Side-chain replacements in a nanobody designed against D-ribose pyranase

The starting design was a 122-residue nanobody modelled against a patch of helices and loops on D-ribose pyranase from Pediococcus pentosaceus. Every structure and binding outcome here was computed, and none was measured. Residues are numbered sequentially along each chain, without an antibody numbering scheme.

Target sequence: MKKTKMINSDMSRVIAQMGHFDKLSIGDAGMPVPMGIEKIDLAVDNGIPSFMQVLTNVLEELEVQRIYLAEEIKTENPKMLENIKALMPETPITFMPHSDMKQDLNNCHAFVRTGEMTPYSNIILESGVVF

Starting nanobody: QVQLVESGGGLVQAGGSLRLSCAASGRTFSIIQDAWFRRAPGKEREFVAAIRSIRGRKYYTDSVKGRFTISRDHAKNTVSLQMNSLRPEDTAVYYCAALLFNSANGEFYLSWGQGTRVTVSA

A model of the two together, with the target as the first chain:
Amino acid sequence: MKKTKMINSDMSRVIAQMGHFDKLSIGDAGMPVPMGIEKIDLAVDNGIPSFMQVLTNVLEELEVQRIYLAEEIKTENPKMLENIKALMPETPITFMPHSDMKQDLNNCHAFVRTGEMTPYSNIILESGVVF
Amino acid sequence: QVQLVESGGGLVQAGGSLRLSCAASGRTFSIIQDAWFRRAPGKEREFVAAIRSIRGRKYYTDSVKGRFTISRDHAKNTVSLQMNSLRPEDTAVYYCAALLFNSANGEFYLSWGQGTRVTVSA
């Protein structure tokens, strides 16, 4: 049985395949996902699982050197931004328009869909190295 | 309602040491991460150190690496910041913070302490 808290097989596989600079995205239930990337759909019901629950779980397995967030989160979901910053206080943040973020999903190995129902709750995680 | 109370601040000469403590009390939520922040006079609050609850991974801002150590005592429900080789630039009000998870409603909360003053004289 897996020893770590990440028991999801698809997330475990994708993270194991990622190298330096590779990207993984996590987002809300309404985020449009390009046809060319893998969608790991964890959503069960409104808010289940939440964005922060999935992010916290992913950070147990993935070394992250940079994150990308939508500019719109600053005004439209400041509570979520505050929680992300608290969870990842050393990690550099690059903000971009939400429209650009949707295009940048095409550069991710996968999109992890959560049940999150609050606006602009989407993150792109850029892998670092453990050495 | 989680309450965070810092202690251990004070006046110390450059090169000296202090140990800050943060005690959590009140309604019990799952602690995701504990952190220390500081605010120097005329400056914005800045990140100092954090410790993740799961596996205890520690993070430090560059200016304190090698000098400060964050640690957690689960039995006492406290988090500590050992500050060695203090410099005048470390003078600030130090705040503990906790990122909490309430399993009853699935929400995350960020809670802050009131702060403890650290003054490092030249």
């Amino acid at each position: 049985m897996k020893k770590t808290k990440m028991i999801n097989s698809d997330m475990s596989r994708v993270i194991a395949q990622m190298g330096h600079f590779d990207k993984l995205s996590i987002g809300d239930a309404g985020m449009p996902v390009p046809m060319g990337i893998e969608k790991i759909d964890l959503a069960v019901d409104n808010g289940i699982p939440s964005f922060m629950q999935v992010l916290t779980n992913v950070l147990e397995e993935l070394e992250v050197q940079r994150i990308y967030l939508a500019e719109e989160i600053k005004t439209e979901n400041p509570k979520m931004l505050e929680n992300i910053k608290a969870l990842m206080p050393e990690t550099p943040i690059t903000f971009m328009p939400h429209s650009d973020m949707k295009q940048d999903l095409n550069n991710c190995h996968a999109f992890v869909r959560t049940g999150e129902m609050t606006p602009y709750s989407n993150i792109i995680l850029e892998s670092g190295v453990v050495f | 309602q989680v309450q965070l109370v810092e202690s251990g601040g004070g006046l110390v000469q450059a090169g000296g040491s202090l140990r800050l403590s943060c005690a959590a009390s009140g309604r019990t939520f799952s602690i995701i991460q504990d952190a220390w922040f500081r605010r120097a006079p005329g400056k914005e609050r800045e990140f100092v150190a954090a410790i993740r609850s799961i596996r205890g991974r520690k993070y430090y801002t560059d200016s304190v690496k090698g000098r400060f150590t964050i640690s957690r005592d689960h039995a006492k429900n406290t988090v500590s910041l050992q500050m060695n080789s203090l410099r005048p630039e470390d003078t600030a009000v130090y705040y503990c913070a906790a990122l909490l998870f309430n399993s009853a409603n699935g929400e995350f909360y960020l809670s802050w302490g009131q702060g403890t003053r650290v003054t490092v004289s030249a």

The binder's CDR3 loop lay across the target's helices, with Leu99 against Leu87, Phe108 against Met52 and Gln53, and Leu110 against Glu82 and Ala86. In CDR2, Arg55 and Arg57 formed salt bridges with target Glu60 and Glu63. Binder Gln33, in CDR1, hydrogen-bonded to the target backbone, while framework Phe47 rested on target Pro89 and Glu90.

The first candidate changed phenylalanine 108 to tryptophan, and its predicted interaction was far weaker than the starting design's. Phenylalanine had rested on target Met52 and Gln53, but the variant could not be placed reliably, leaving no contacts to explain the loss.

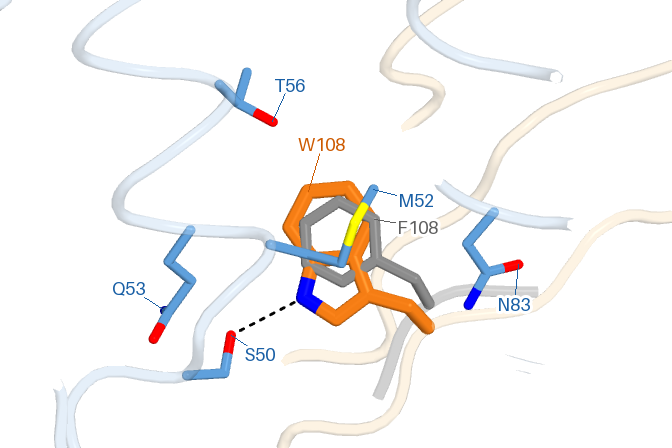
Phenylalanine 108 to tryptophan near target Met52, Gln53 and Thr56, with the old side chain gray, the new one orange and target residues blue. Only one of the repeated predictions is pictured each time, with dashes for its possible hydrogen bonds; the text counts only contacts that most of the models share.

With arginine 55 to asparagine, arginine 57 to aspartate and phenylalanine 108 to histidine in place, the binder was predicted to roughly match the starting design. Both arginine salt bridges disappeared, but Asn55 hydrogen-bonded to target Glu60. His108 kept the old ring's contacts and added a backbone hydrogen bond to target Asn83. These gains may have offset the losses, and the replacements were not kept.

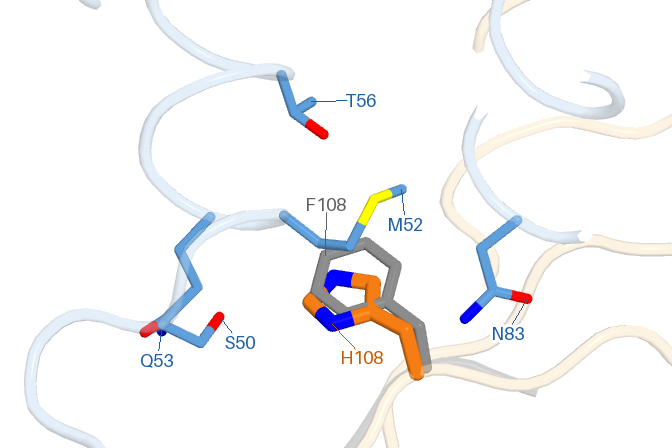
Phenylalanine 108 to histidine beside target Met52, Gln53 and Asn83.

The leucine 99 to asparagine variant's computed binding fell far below the starting design's. Leucine had met target Leu87 in a hydrophobic contact, and no dependable pose emerged without it. A polar amide was probably a poor partner for that nonpolar surface.

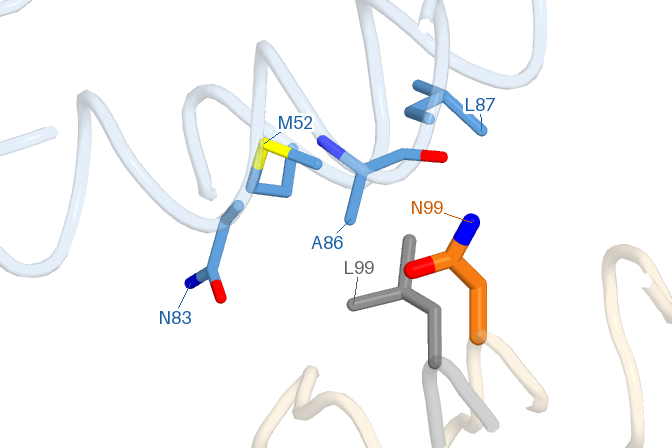
Leucine 99 to asparagine among target Met52, Asn83, Ala86 and Leu87.

Carrying glutamate 107 to aspartate and phenylalanine 108 to tryptophan, the binder was expected to bind far worse than the starting design. Glu107 had formed a salt bridge with target Lys79, whose fate was unreadable in the uncertain model. Since the tryptophan alone had fared similarly, the aspartate could not be blamed.

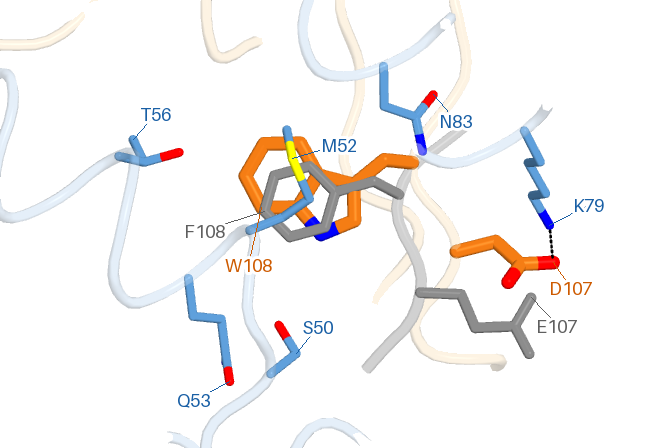
Glutamate 107 to aspartate and phenylalanine 108 to tryptophan near target Lys79, Met52 and Gln53.

Given arginine 52 to serine and phenylalanine 101 to leucine, predicted binding stayed close to the starting level. Ser52, in CDR2, lost the arginine's hydrogen bond to the backbone of target Leu87, and Leu101, in CDR3, only brushed target Gln53, where the ring had rested. Binder Arg55 also lost its salt bridge. Meanwhile, binder Ile54 left target Lys5 and settled against Thr56, Leu59 and Leu87, which may have made up the difference. Neither replacement was retained.

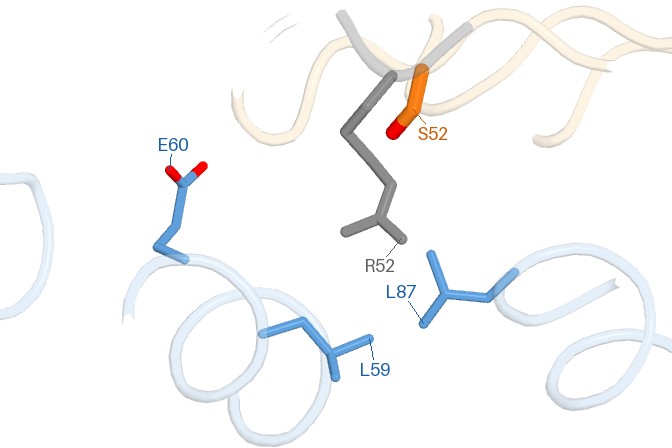
Arginine 52 to serine near target Leu59, Glu60 and Leu87.

The variant with glutamine 33 to proline, arginine 52 to threonine and phenylalanine 108 to tryptophan made a far weaker predicted interaction than the starting design. Gln33 and Arg52 had hydrogen-bonded to the target backbone at Ala86 and Leu87. Proline cannot donate such a bond, but without a trustworthy pose no single cause stood out.

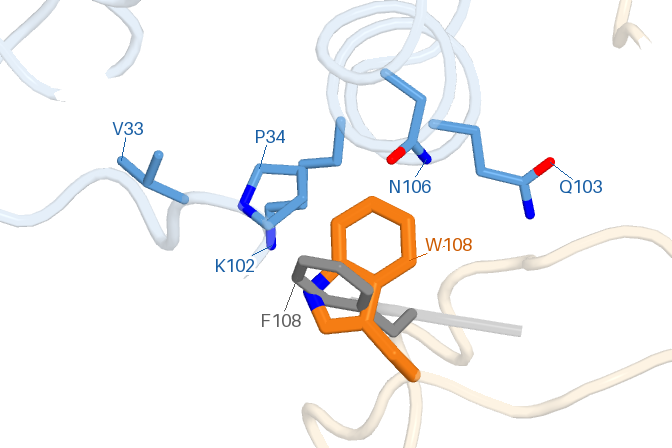
Phenylalanine 108 to tryptophan, with the old binder laid onto the new pose, near target Val33, Pro34, Lys102 and Gln103.

The candidate combining isoleucine 54 to serine, arginine 55 to serine and phenylalanine 108 to tryptophan kept about the starting design's predicted strength. Ser54 hydrogen-bonded to target Glu60, where isoleucine had only pressed against it, while Ser55 gave up the salt bridge. Trp108 lay on target Met52 and Gln53 and reached Thr56, suggesting that the larger ring's fit depended on the rest of the binder. The starting design remained the best design so far.

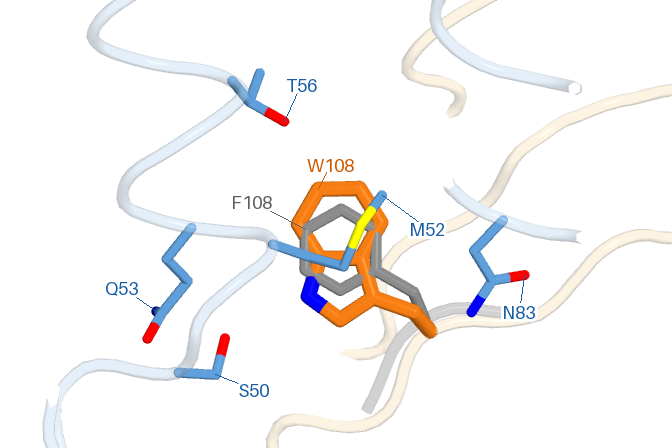
Phenylalanine 108 to tryptophan beside target Met52, Gln53 and Thr56.

With isoleucine 54 to tryptophan, leucine 99 to tyrosine and phenylalanine 108 to valine in place, the binder was predicted to trail the starting design by a wide margin. Its placement was unresolved. The new rings may have crowded target Glu60 and Leu87, or valine may have covered too little of target Met52, but these effects could not be separated.

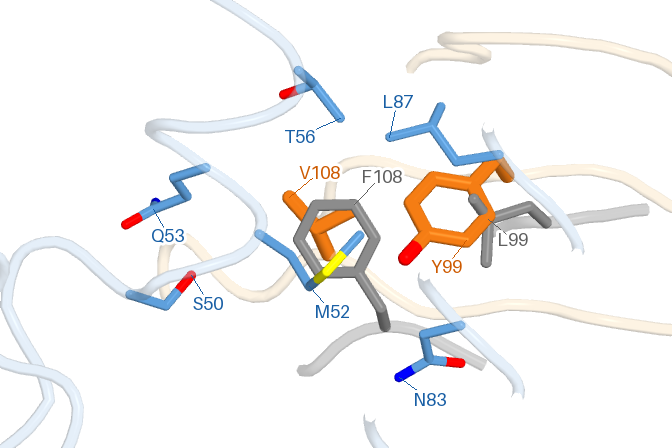
Leucine 99 to tyrosine and phenylalanine 108 to valine near target Leu87, Met52 and Gln53.

For the candidate with arginine 52 to histidine, arginine 55 to histidine and arginine 57 to asparagine, modelled binding was far poorer than the starting design's. The arginines had engaged target Leu87, Glu60 and Glu63, and no convincing complex formed without them. Giving up all three long, positive side chains beside an acidic surface plausibly cost too much.

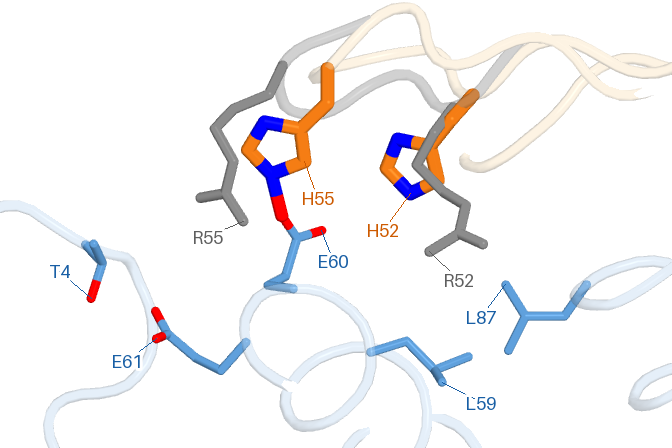
Arginine 52 to histidine and arginine 55 to histidine near target Leu59, Glu60 and Leu87.

Carrying isoleucine 54 to lysine, the binder was expected to bind slightly worse than the starting design. Isoleucine had nestled against target Lys5 and Glu60, whereas lysine brought a positive charge close to Lys5, a likely source of repulsion. Binder Arg52 also lost its hydrogen bond, although CDR3 gained backbone bonds to target Ser50 and Asn83.

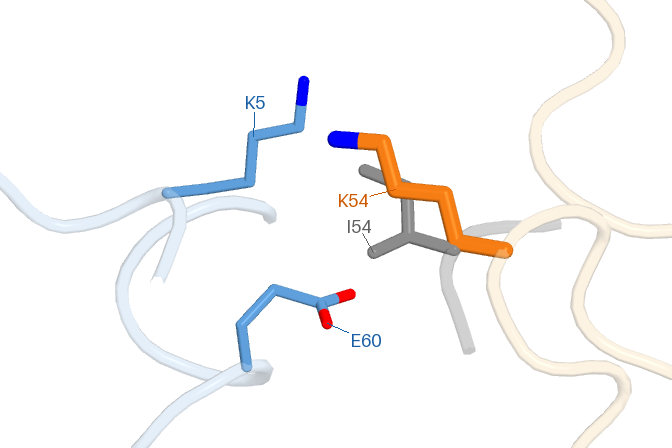
Isoleucine 54 to lysine beside target Lys5 and Glu60.

Given tyrosine 59 to asparagine and phenylalanine 101 to asparagine, predicted binding stayed about level with the start. The rings had leaned on target Glu90 and Gln53, which the asparagines only grazed. Elsewhere, CDR3 gained backbone hydrogen bonds while binder Arg55 lost its salt bridge. Neither ring seemed essential, but the candidate was not carried forward.

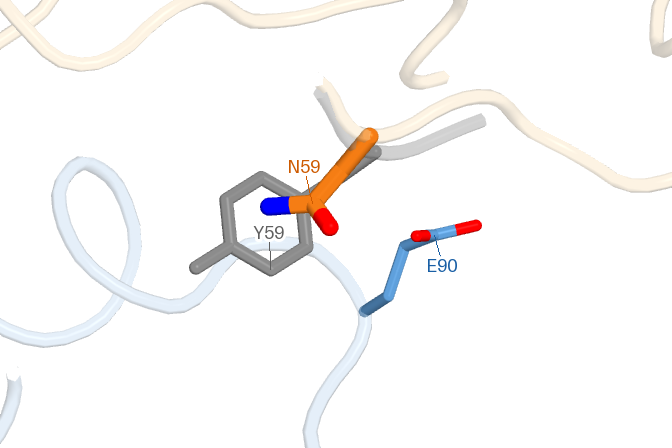
Tyrosine 59 to asparagine beside target Glu90.

The phenylalanine 101 to valine variant's predicted interaction gained strength over the starting design's. Valine gave up the contact with target Gln53 and found no lasting partner, while the backbone of binder Phe108 gained a hydrogen bond to target Asn83. The smaller residue may have let CDR3 settle better, though that bond had also appeared in candidates that did not improve. This became the best design so far.

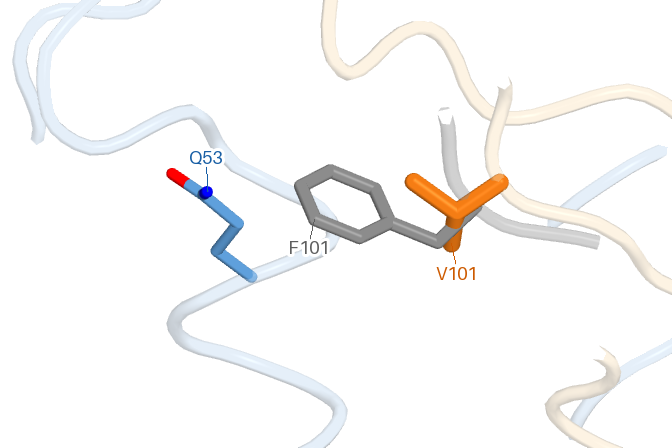
Phenylalanine 101 to valine beside target Gln53.

With glutamine 33 to asparagine and phenylalanine 108 to tryptophan added, the binder was predicted to slightly underperform the best design so far. The shorter Asn33 still bonded to the backbone of target Ala86 and Leu87 but no longer packed against Leu87. Trp108 kept target Met52, lost Gln53 and moved its backbone bond from Asn83 to Lys79. Looser packing may explain the dip, and neither replacement was kept.

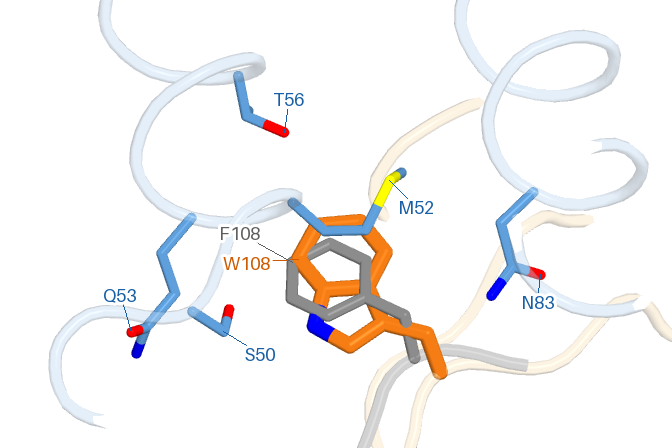
Phenylalanine 108 to tryptophan near target Met52, Gln53 and Asn83.

The candidate adding isoleucine 54 to serine, arginine 55 to serine and glutamate 107 to aspartate outperformed the best design so far in computed binding. Ser54 stayed against target Lys5 and hydrogen-bonded to Glu60, perhaps compensating for the bonds lost with Arg55. Asp107, although shorter, preserved the salt bridge to target Lys79. No replacement could be credited alone, and all three were carried forward with Val101.

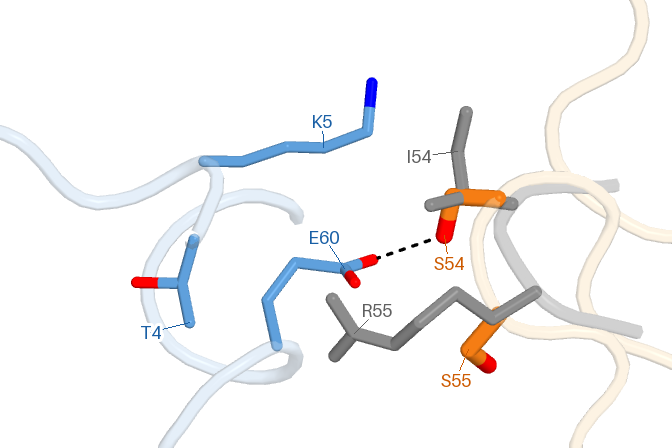
Isoleucine 54 to serine and arginine 55 to serine near target Thr4, Lys5 and Glu60.

Carrying phenylalanine 108 to tryptophan and leucine 110 to valine as well, the binder was expected to bind better than the best design so far. Trp108 retained phenylalanine's contacts with target Met52, Gln53 and Thr56 and the backbone bond to Asn83. Val110 left target Ala86 but stayed on Glu82, which gained a hydrogen bond from binder Trp112. The smaller side chain may have made room for the neighboring rings, and the pair was kept.

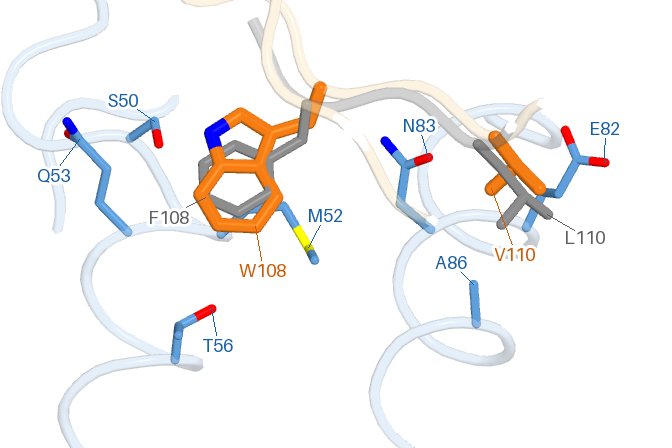
Phenylalanine 108 to tryptophan and leucine 110 to valine near target Met52, Thr56, Glu82 and Ala86.

That candidate was the best overall, carrying Ser54, Ser55, Val101, Asp107, Trp108 and Val110. Its interface was confidently modelled, and its predicted binding was far better than the starting design's.

Final nanobody: QVQLVESGGGLVQAGGSLRLSCAASGRTFSIIQDAWFRRAPGKEREFVAAIRSSSGRKYYTDSVKGRFTISRDHAKNTVSLQMNSLRPEDTAVYYCAALLVNSANGDWYVSWGQGTRVTVSA

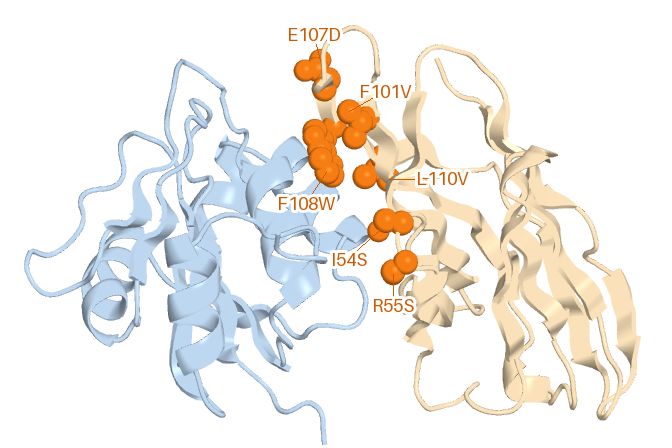
The final complex, with the target pale blue, the binder pale orange and side chains that differ from the start as orange spheres.

Against this target, the predictions favored hydrophobic cover for the helices: leucine at binder position 99 against target Leu87, and an aromatic ring at 108 over Met52, Gln53 and Thr56. Tryptophan there depended on context, faring badly alone and best alongside Val110 and the other retained replacements. Valine was preferred to phenylalanine at 101, even without a steady contact of its own.

Around that center, the favored binder offered polar partners: Gln33 for the target backbone at Ala86 and Leu87, Arg52 and Ser54 for target Glu60, Arg57 for target Glu63, and Trp112 for target Glu82. The predictions argued against asparagine at 99, lysine at 54 beside target Lys5, and replacing binder arginines 52, 55 and 57 all at once, although losing one or two could be tolerated.